User: The target is an Arc family DNA-binding protein from Pseudomonas. Where does this 82-residue minibinder sit on it?

Target: MSDRHAISPYPLRMPPELRAALERASVVAGRSLHAEILAKLEAALQADRNAATAELVDAVSMQASLTLALARELEGIGLGADQRQALDSLVKFSRRLLDRLGE

Starting binder: RRRDIRFILEILKEDQDDDDEDLDLDDLKEAVKRYIERQEESLENILEDIADRHPDSPEGDPLEKMIRKARKFSKEVKDIVS

A model of the two together, with the target as the first chain:
């Protein structure tokens, strides 16, 4: 039952096999077909958000790891005081970031 | 879990705006992009200073190769977040 006062229904034509699968799933879940379809759609959208979030976390972790790798290659090279301070700050922040993301 | 958007934004920004705004994936994308751009810029500044101090770098300098790899990787990451 999809009669909601503030929201117009959107008609959705479903292939018979999909409709039957959703009907079976709704019986297992103990809720109406309408509620089952909404739950599946929300779960799919949440999975997309979770995957995108995971990609962003991976990107941050990889950038921080590259910074640490580069800092290691710079050991032994004569740096000016300003550049040594800047590199130390990058290393400190990158290390803390990786530690926090791995918690 | 420590993977939620608010937690990650808190780590990346450090000096946070204290608004009670709804934070979403687009906010996280922007914060990650800014973080990557800042790190890349800082590293480039350091590497340029090193190049100025050591103009006689040997051919095939491993440091230059590492820099090129890091730049290429940063571009790929920025494409993911755009």
């Amino acid at each position: 039952m999809s009669d909601r006062h503030a929201i117009s229904p959107y008609p959705l034509r479903m292939p018979p096999e999909l409709r039957a699968a959703l009907e079976r799933a709704s019986v297992v879940a103990g809720r109406s077909l309408h509620a089952e379809i909404l739950a599946k759609l929300e779960a799919a959208l949440q999975a997309d958000r979770n995957a995108a979030t995971a990609e962003l976390v991976d990107a941050v972790s990889m950038q921080a790891s590259l910074t640490l790798a580069l800092a290691r290659e710079l050991e032994g090279i004569g740096l000016g005081a300003d550049q040594r301070q800047a590199l130390d700050s990058l290393v400190k922040f990158s290390r803390r970031l990786l530690d926090r993301l791995g918690e | 879990r420590r993977r939620d958007i608010r937690f990650i934004l808190e780590i990346l920004k450090e000096d946070q705006d204290d608004d009670d705004e709804d934070l979403d994936l687009d906010d996280l994308k922007e914060a990650v992009k800014r973080y990557i751009e800042r790190q890349e810029e800082s590293l480039e500044n350091i590497l340029e200073d090193i190049a100025d101090r050591h103009p006689d770098s040997p051919e095939g300098d491993p440091l230059e190769k590492m820099i090129r790899k890091a730049r290429k990787f940063s571009k790929e990451v920025k494409d993911i977040v755009s």

Expert: Its three helices lie against a largely nonpolar helical surface that includes target Leu56, Val57, Leu70, Leu90, Phe93 and Leu97. All structures and binding effects here are computed, not measured.

User: Binder Met66, in helix 3, touches target Leu70 and Glu73. True or false: with M66R, the binder no longer binds as well.

Expert: False; it is predicted to bind far better, and becomes the running best. The pose shifts, and Arg66 hydrogen-bonds to the backbone of target Glu73 and Glu75 while touching Ile77. Its guanidinium group probably suits the exposed carbonyls where the target helix ends.

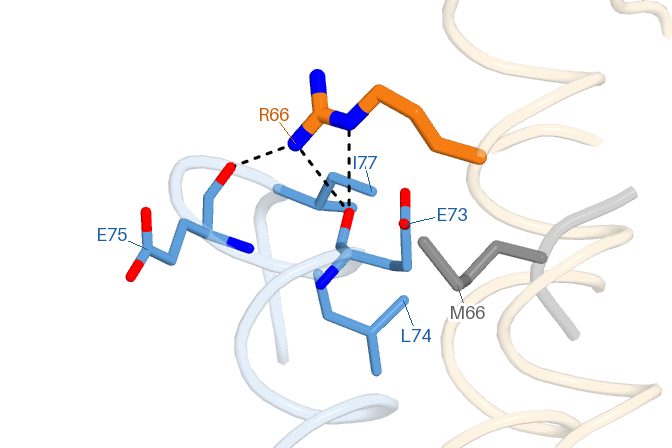
M66R, with the old side chain gray, the new one orange, and target Glu73, Leu74, Glu75 and Ile77 blue. These views use one predicted model apiece and draw its polar contacts as dashes; the text goes by what most predictions agree on, which may be fewer bonds.

User: Binder Ile11, in helix 1, touches target Leu97; binder Asp49, in helix 2, meets target Gln83 and hydrogen-bonds to Gly80's backbone. What is the net effect of I11F with D49Y?

Expert: A large predicted loss. No reliable pose emerges, so contacts cannot explain it, and either substitution could be responsible.

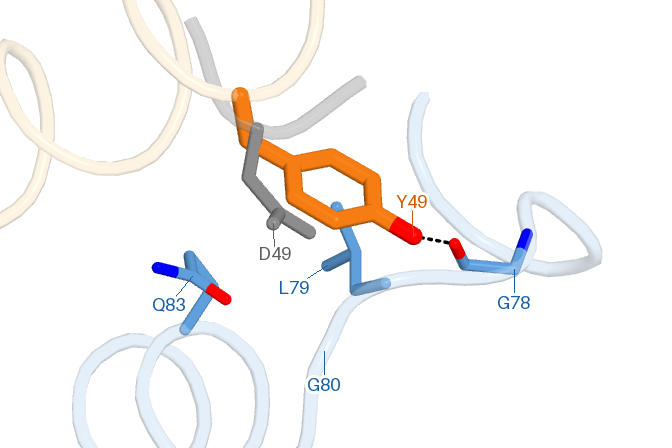
D49Y beside target Leu79, Gly80 and Gln83.

User: Binder Gln39, in helix 2, lies against target Gln63 and Leu90. Does Q39N favor or disfavor complex formation?

Expert: Neither, in the model. Asn39 keeps both neighbors and hydrogen-bonds to target Gln63 and Thr67, perhaps merely replacing bonds to water.

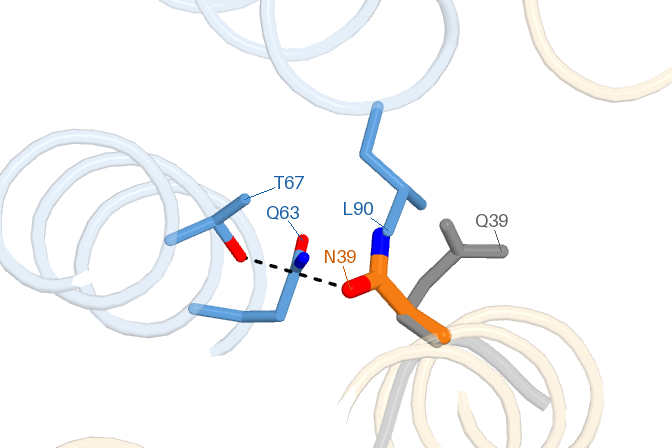
Q39N with target Gln63, Thr67 and Leu90.

User: Binder Asp4, in helix 1, grazes target Val57. Sort D4R: stronger binder, weaker binder or no change.

Expert: No predicted change. Arg4 meets target Val57 and Leu101, hydrogen-bonding to the latter's backbone, while binder Arg3 loses Val57.

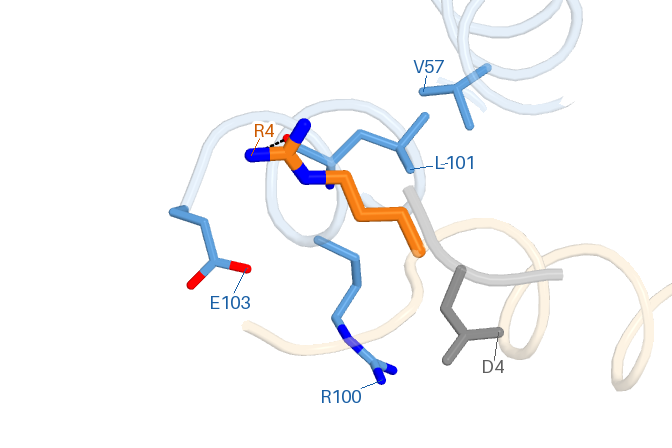
D4R near target Val57 and Leu101.

User: Binder Leu43, in helix 2, contacts target Leu70 and Leu90. Is L43I likely to strengthen binding?

Expert: No, it is predicted to be neutral. Ile43 keeps target Leu70, and binder Ser42 picks up Leu90, possibly compensating.

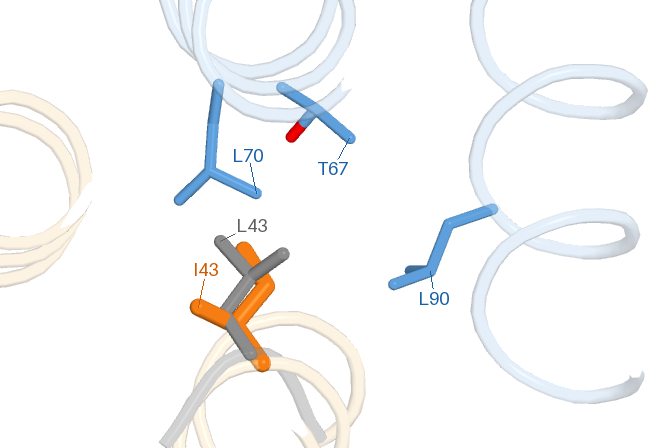
L43I with target Thr67, Leu70 and Leu90.

User: Binder Arg53, in helix 2, rests on target Leu79. True or false: R53T binds less well than the running best.

Expert: True, by a large predicted margin. Thr53 only brushes target Gln83, the pose shifts, and binder Ile46 loses target Leu79 and Gln83. Threonine may be too short to cover the target's loop.

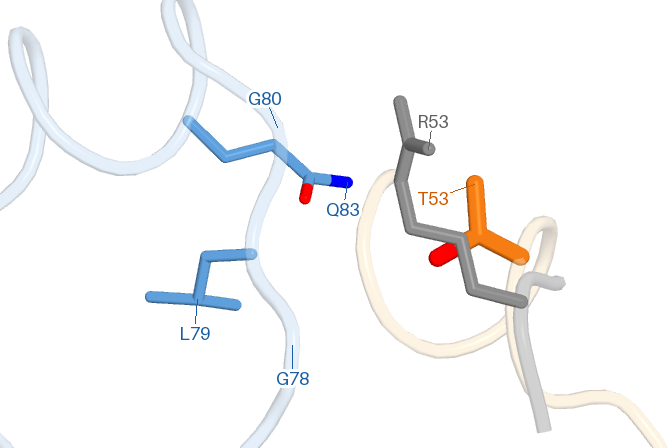
R53T near target Leu79 and Gln83.

User: Binder Lys69, in helix 3, touches target Glu73. What is the net effect of K69N?

Expert: None is predicted. Asn69 still touches that glutamate, suggesting the positive charge is dispensable.

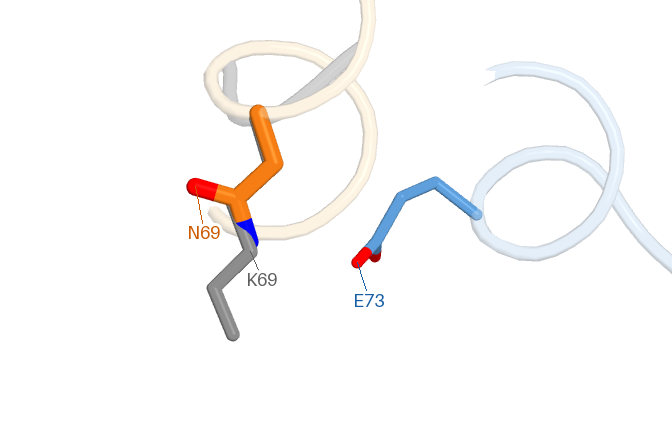
K69N beside target Glu73.

User: Binder Asp15, in helix 1, has no steady partner; binder Ile80, in helix 3, meets target Ala59, Met62 and Gln63. Is the complex favored or disfavored by D15E with I80R?

Expert: Strongly disfavored, in the prediction. Glu15 also lacks a partner, Arg80 only skims target Glu55, and the pose moves. Losing isoleucine's nonpolar fit is a plausible cause, but this round does not separate the substitutions.

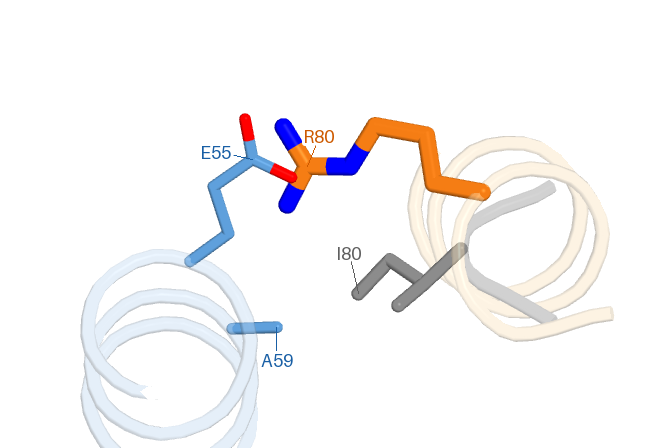
I80R near target Glu55 and Ala59.

User: Binder Arg3, in helix 1, touches target Val57 and forms a salt bridge with Asp58. Does R3K sort as stronger, weaker or unchanged?

Expert: Unchanged, as modelled. Lys3 gives up both contacts and just grazes target Thr53, so they probably contribute little.

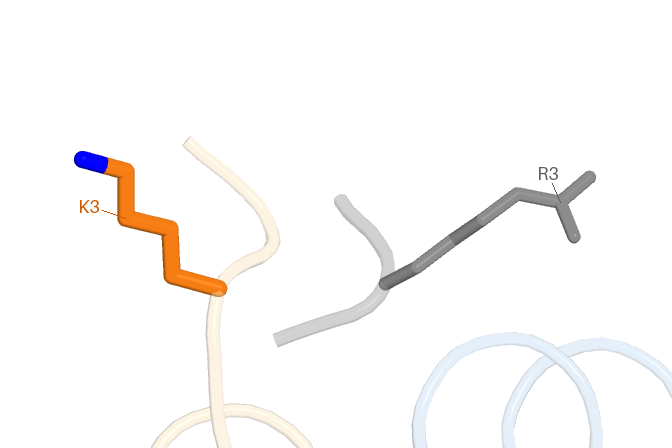
R3K, with no target residue close enough to draw.

User: Binder Arg66 bonds to the backbone of target Glu73 and Glu75 and touches Ile77. Is R66K likely to strengthen binding?

Expert: No, predicted binding is far weaker. Lys66 forms a salt bridge with target Glu73 but loses the backbone bonds and Ile77. Since methionine also does much worse, arginine's reach and forked hydrogen-bonding head seem to matter beyond charge alone.

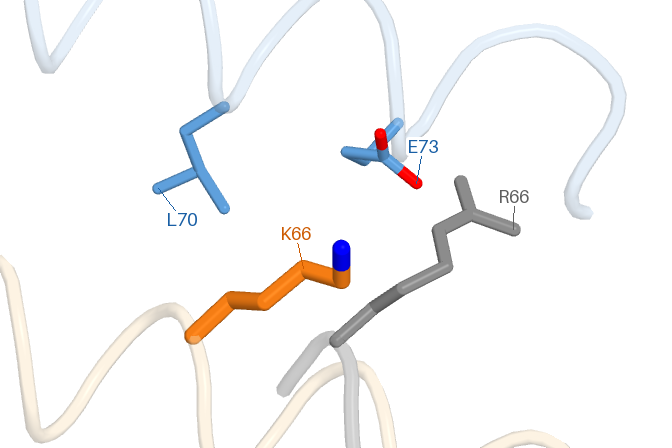
R66K with target Leu70 and Glu73.

User: Binder His54, in a loop, touches target Ile77. True or false: H54Y binds less well than the running best.

Expert: False; it is expected to bind about as well. Tyr54 keeps that contact and adds a hydrogen bond to target Gly78's backbone, with no evident benefit.

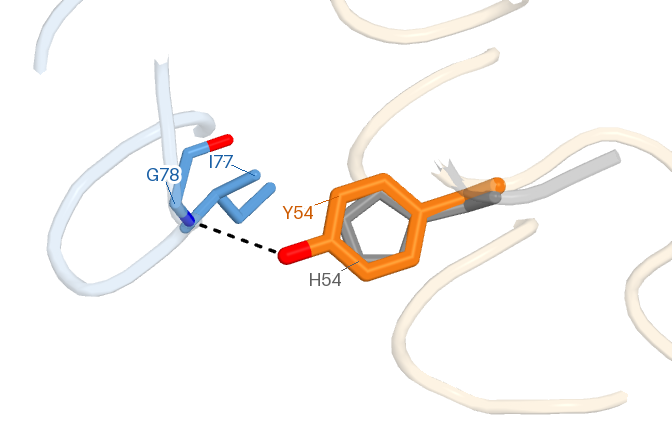
H54Y beside target Ile77 and Gly78.

User: Binder Phe73, in helix 3, lies against target Ala69, Leu70 and Glu73. What is the net effect of F73V?

Expert: A large computed loss. The pose shifts, and Val73 meets target Leu66 instead. Valine probably cannot fill the ring's space.

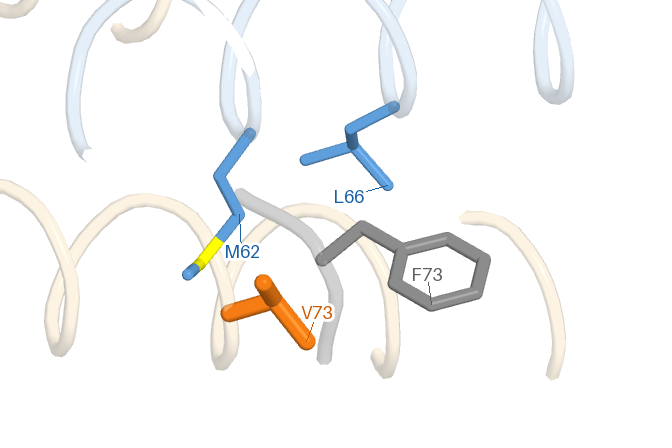
F73V near target Met62 and Leu66.

User: Starting from that same binder phenylalanine, does F73N favor or disfavor the complex?

Expert: It is predicted to disfavor it strongly. In a shifted pose, Asn73 touches target Met62 and hydrogen-bonds to Gln63. Both smaller replacements fare poorly, suggesting that the large ring holds the binder in position.

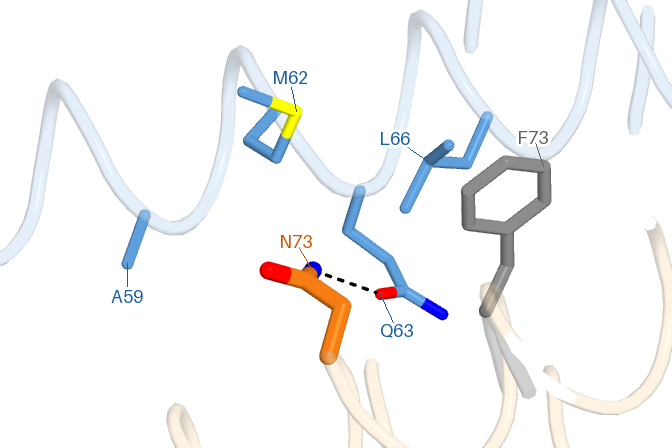
F73N near target Met62, Gln63 and Leu66.

User: Binder Arg2, in a loop, brushes target Glu103, and binder Leu43 contacts target Leu70 and Leu90. Sort R2W with L43R: stronger, weaker or no change.

Expert: Far weaker, by prediction. Trp2 meets target Thr53; Arg43 keeps target Leu70 and hydrogen-bonds to Gln63 and Thr67. Burying a charge may be costly, though neither substitution is isolated.

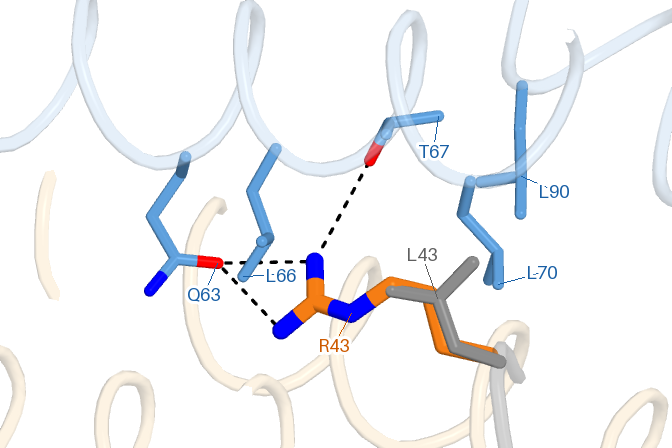
L43R among target Gln63, Thr67, Leu70 and Leu90.

User: Binder Asp4 grazes target Val57, and binder Ser42, in helix 2, skims target Gln83, Ala86 and Leu90. Is D4R with S42K likely to strengthen binding?

Expert: Yes, predicted binding improves, and both join M66R in the running best. Arg4 lies against target Thr53, Ala54 and Val57, and Lys42 against target Leu90. D4R alone is neutral, which points to lysine's longer chain, acting either independently or with Arg4.

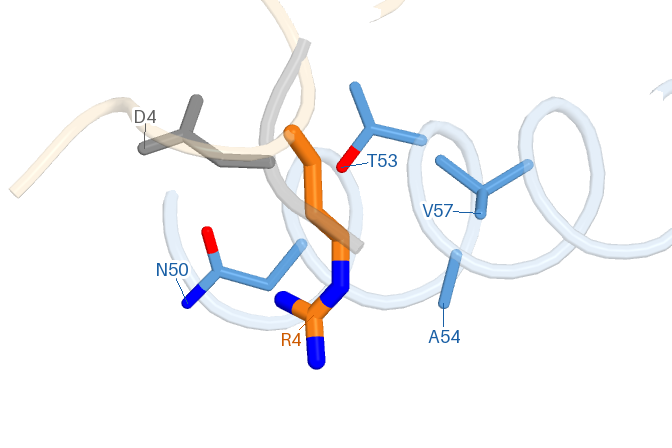
D4R beside target Thr53, Ala54 and Val57.

User: Binder His54 touches target Ile77, while binder Lys75, in helix 3, has no steady contact. True or false: H54Y with K75G binds less well than the running best.

Expert: False; modelled binding is about equal. Tyr54 again touches target Ile77 and bonds to Gly78's backbone. Gly75 makes no lasting contact, which may be why it is tolerated.

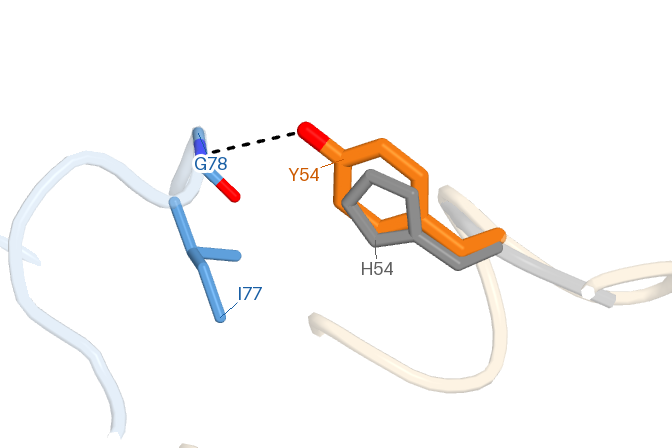
H54Y with target Ile77 and Gly78.

User: Binder Ile80 meets target Ala59, Met62 and Gln63. What is the net effect of I80L?

Expert: No net effect is predicted. Leu80 retains target Met62 and Gln63, so a similar nonpolar side chain apparently suffices.

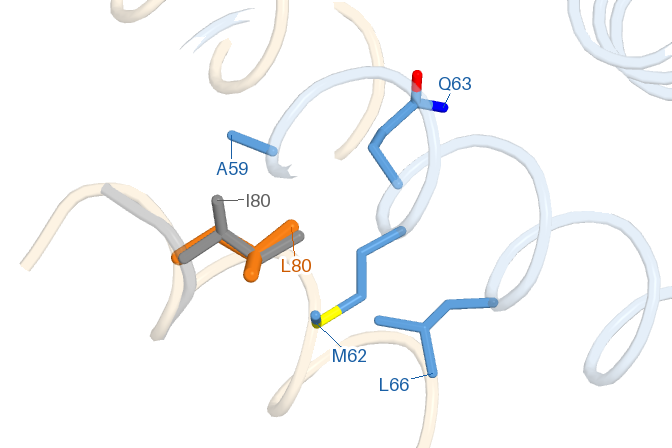
I80L near target Ala59, Met62 and Gln63.

User: In helix 2, binder Leu25 touches target Ala52, and binder Gln39 touches target Gln63. Is the complex favored or disfavored by L25F with Q39N?

Expert: Disfavored, in the model. Phe25 spreads over target Ala52, Thr53 and Leu56, Asn39 trades target Gln63 for Leu90, and binder Arg4 loses target Thr53 and Ala54. The ring may displace Arg4, but Q39N's earlier neutral result comes from a different running best, so the cause stays uncertain.

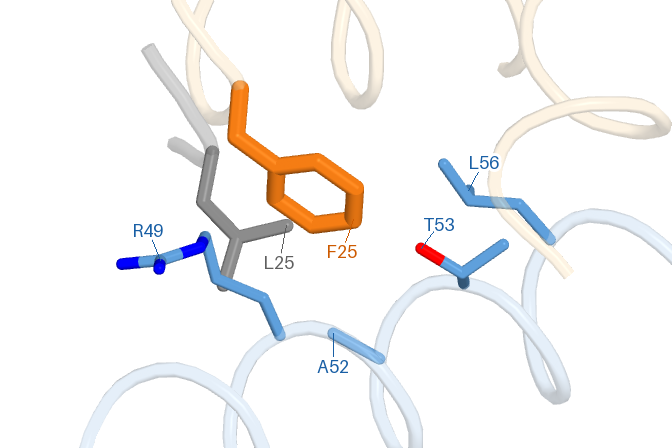
L25F beside target Ala52, Thr53 and Leu56.

User: Which design is best overall?

Expert: The one carrying D4R, S42K and M66R, predicted to bind far better than the start: RRRRIRFILEILKEDQDDDDEDLDLDDLKEAVKRYIERQEEKLENILEDIADRHPDSPEGDPLEKRIRKARKFSKEVKDIVS

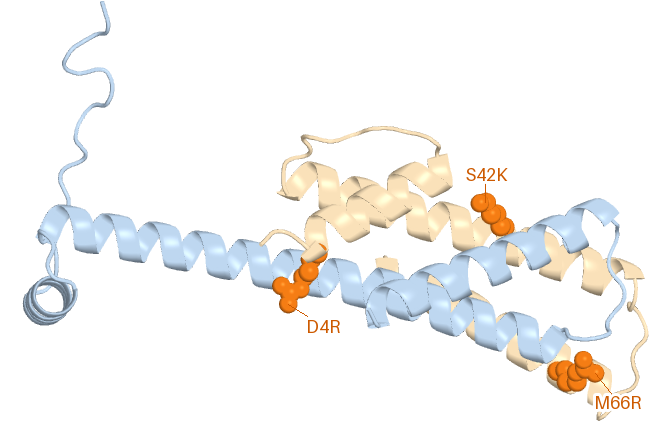
The final complex, with the target pale blue, the binder pale orange, and the D4R, S42K and M66R side chains as orange spheres.

User: What does this target want from a binder?

Expert: The predictions most clearly favor three binder residues: Arg66, bonding to the backbone of target Glu73 and Glu75; Phe73, covering target Ala69 and Leu70; and Arg53, long enough to reach target Leu79. They also favor binder Lys42 together with Arg4, and accept leucine or isoleucine at binder positions 43 and 80. Around these, binder Ile11, Val32, Ile46 and Ile50 cover nonpolar target surface, though their individual contributions are untested.

The predictions argue against lysine or methionine at binder position 66 and against shrinking 53 or 73. Paired substitutions warn, less certainly, against arginine at 43 or 80 and aromatic rings at 2, 11, 25 or 49. Extra hydrogen bonds from 39 or 54 bring no predicted gain, so an added contact alone is a poor guide to a better design.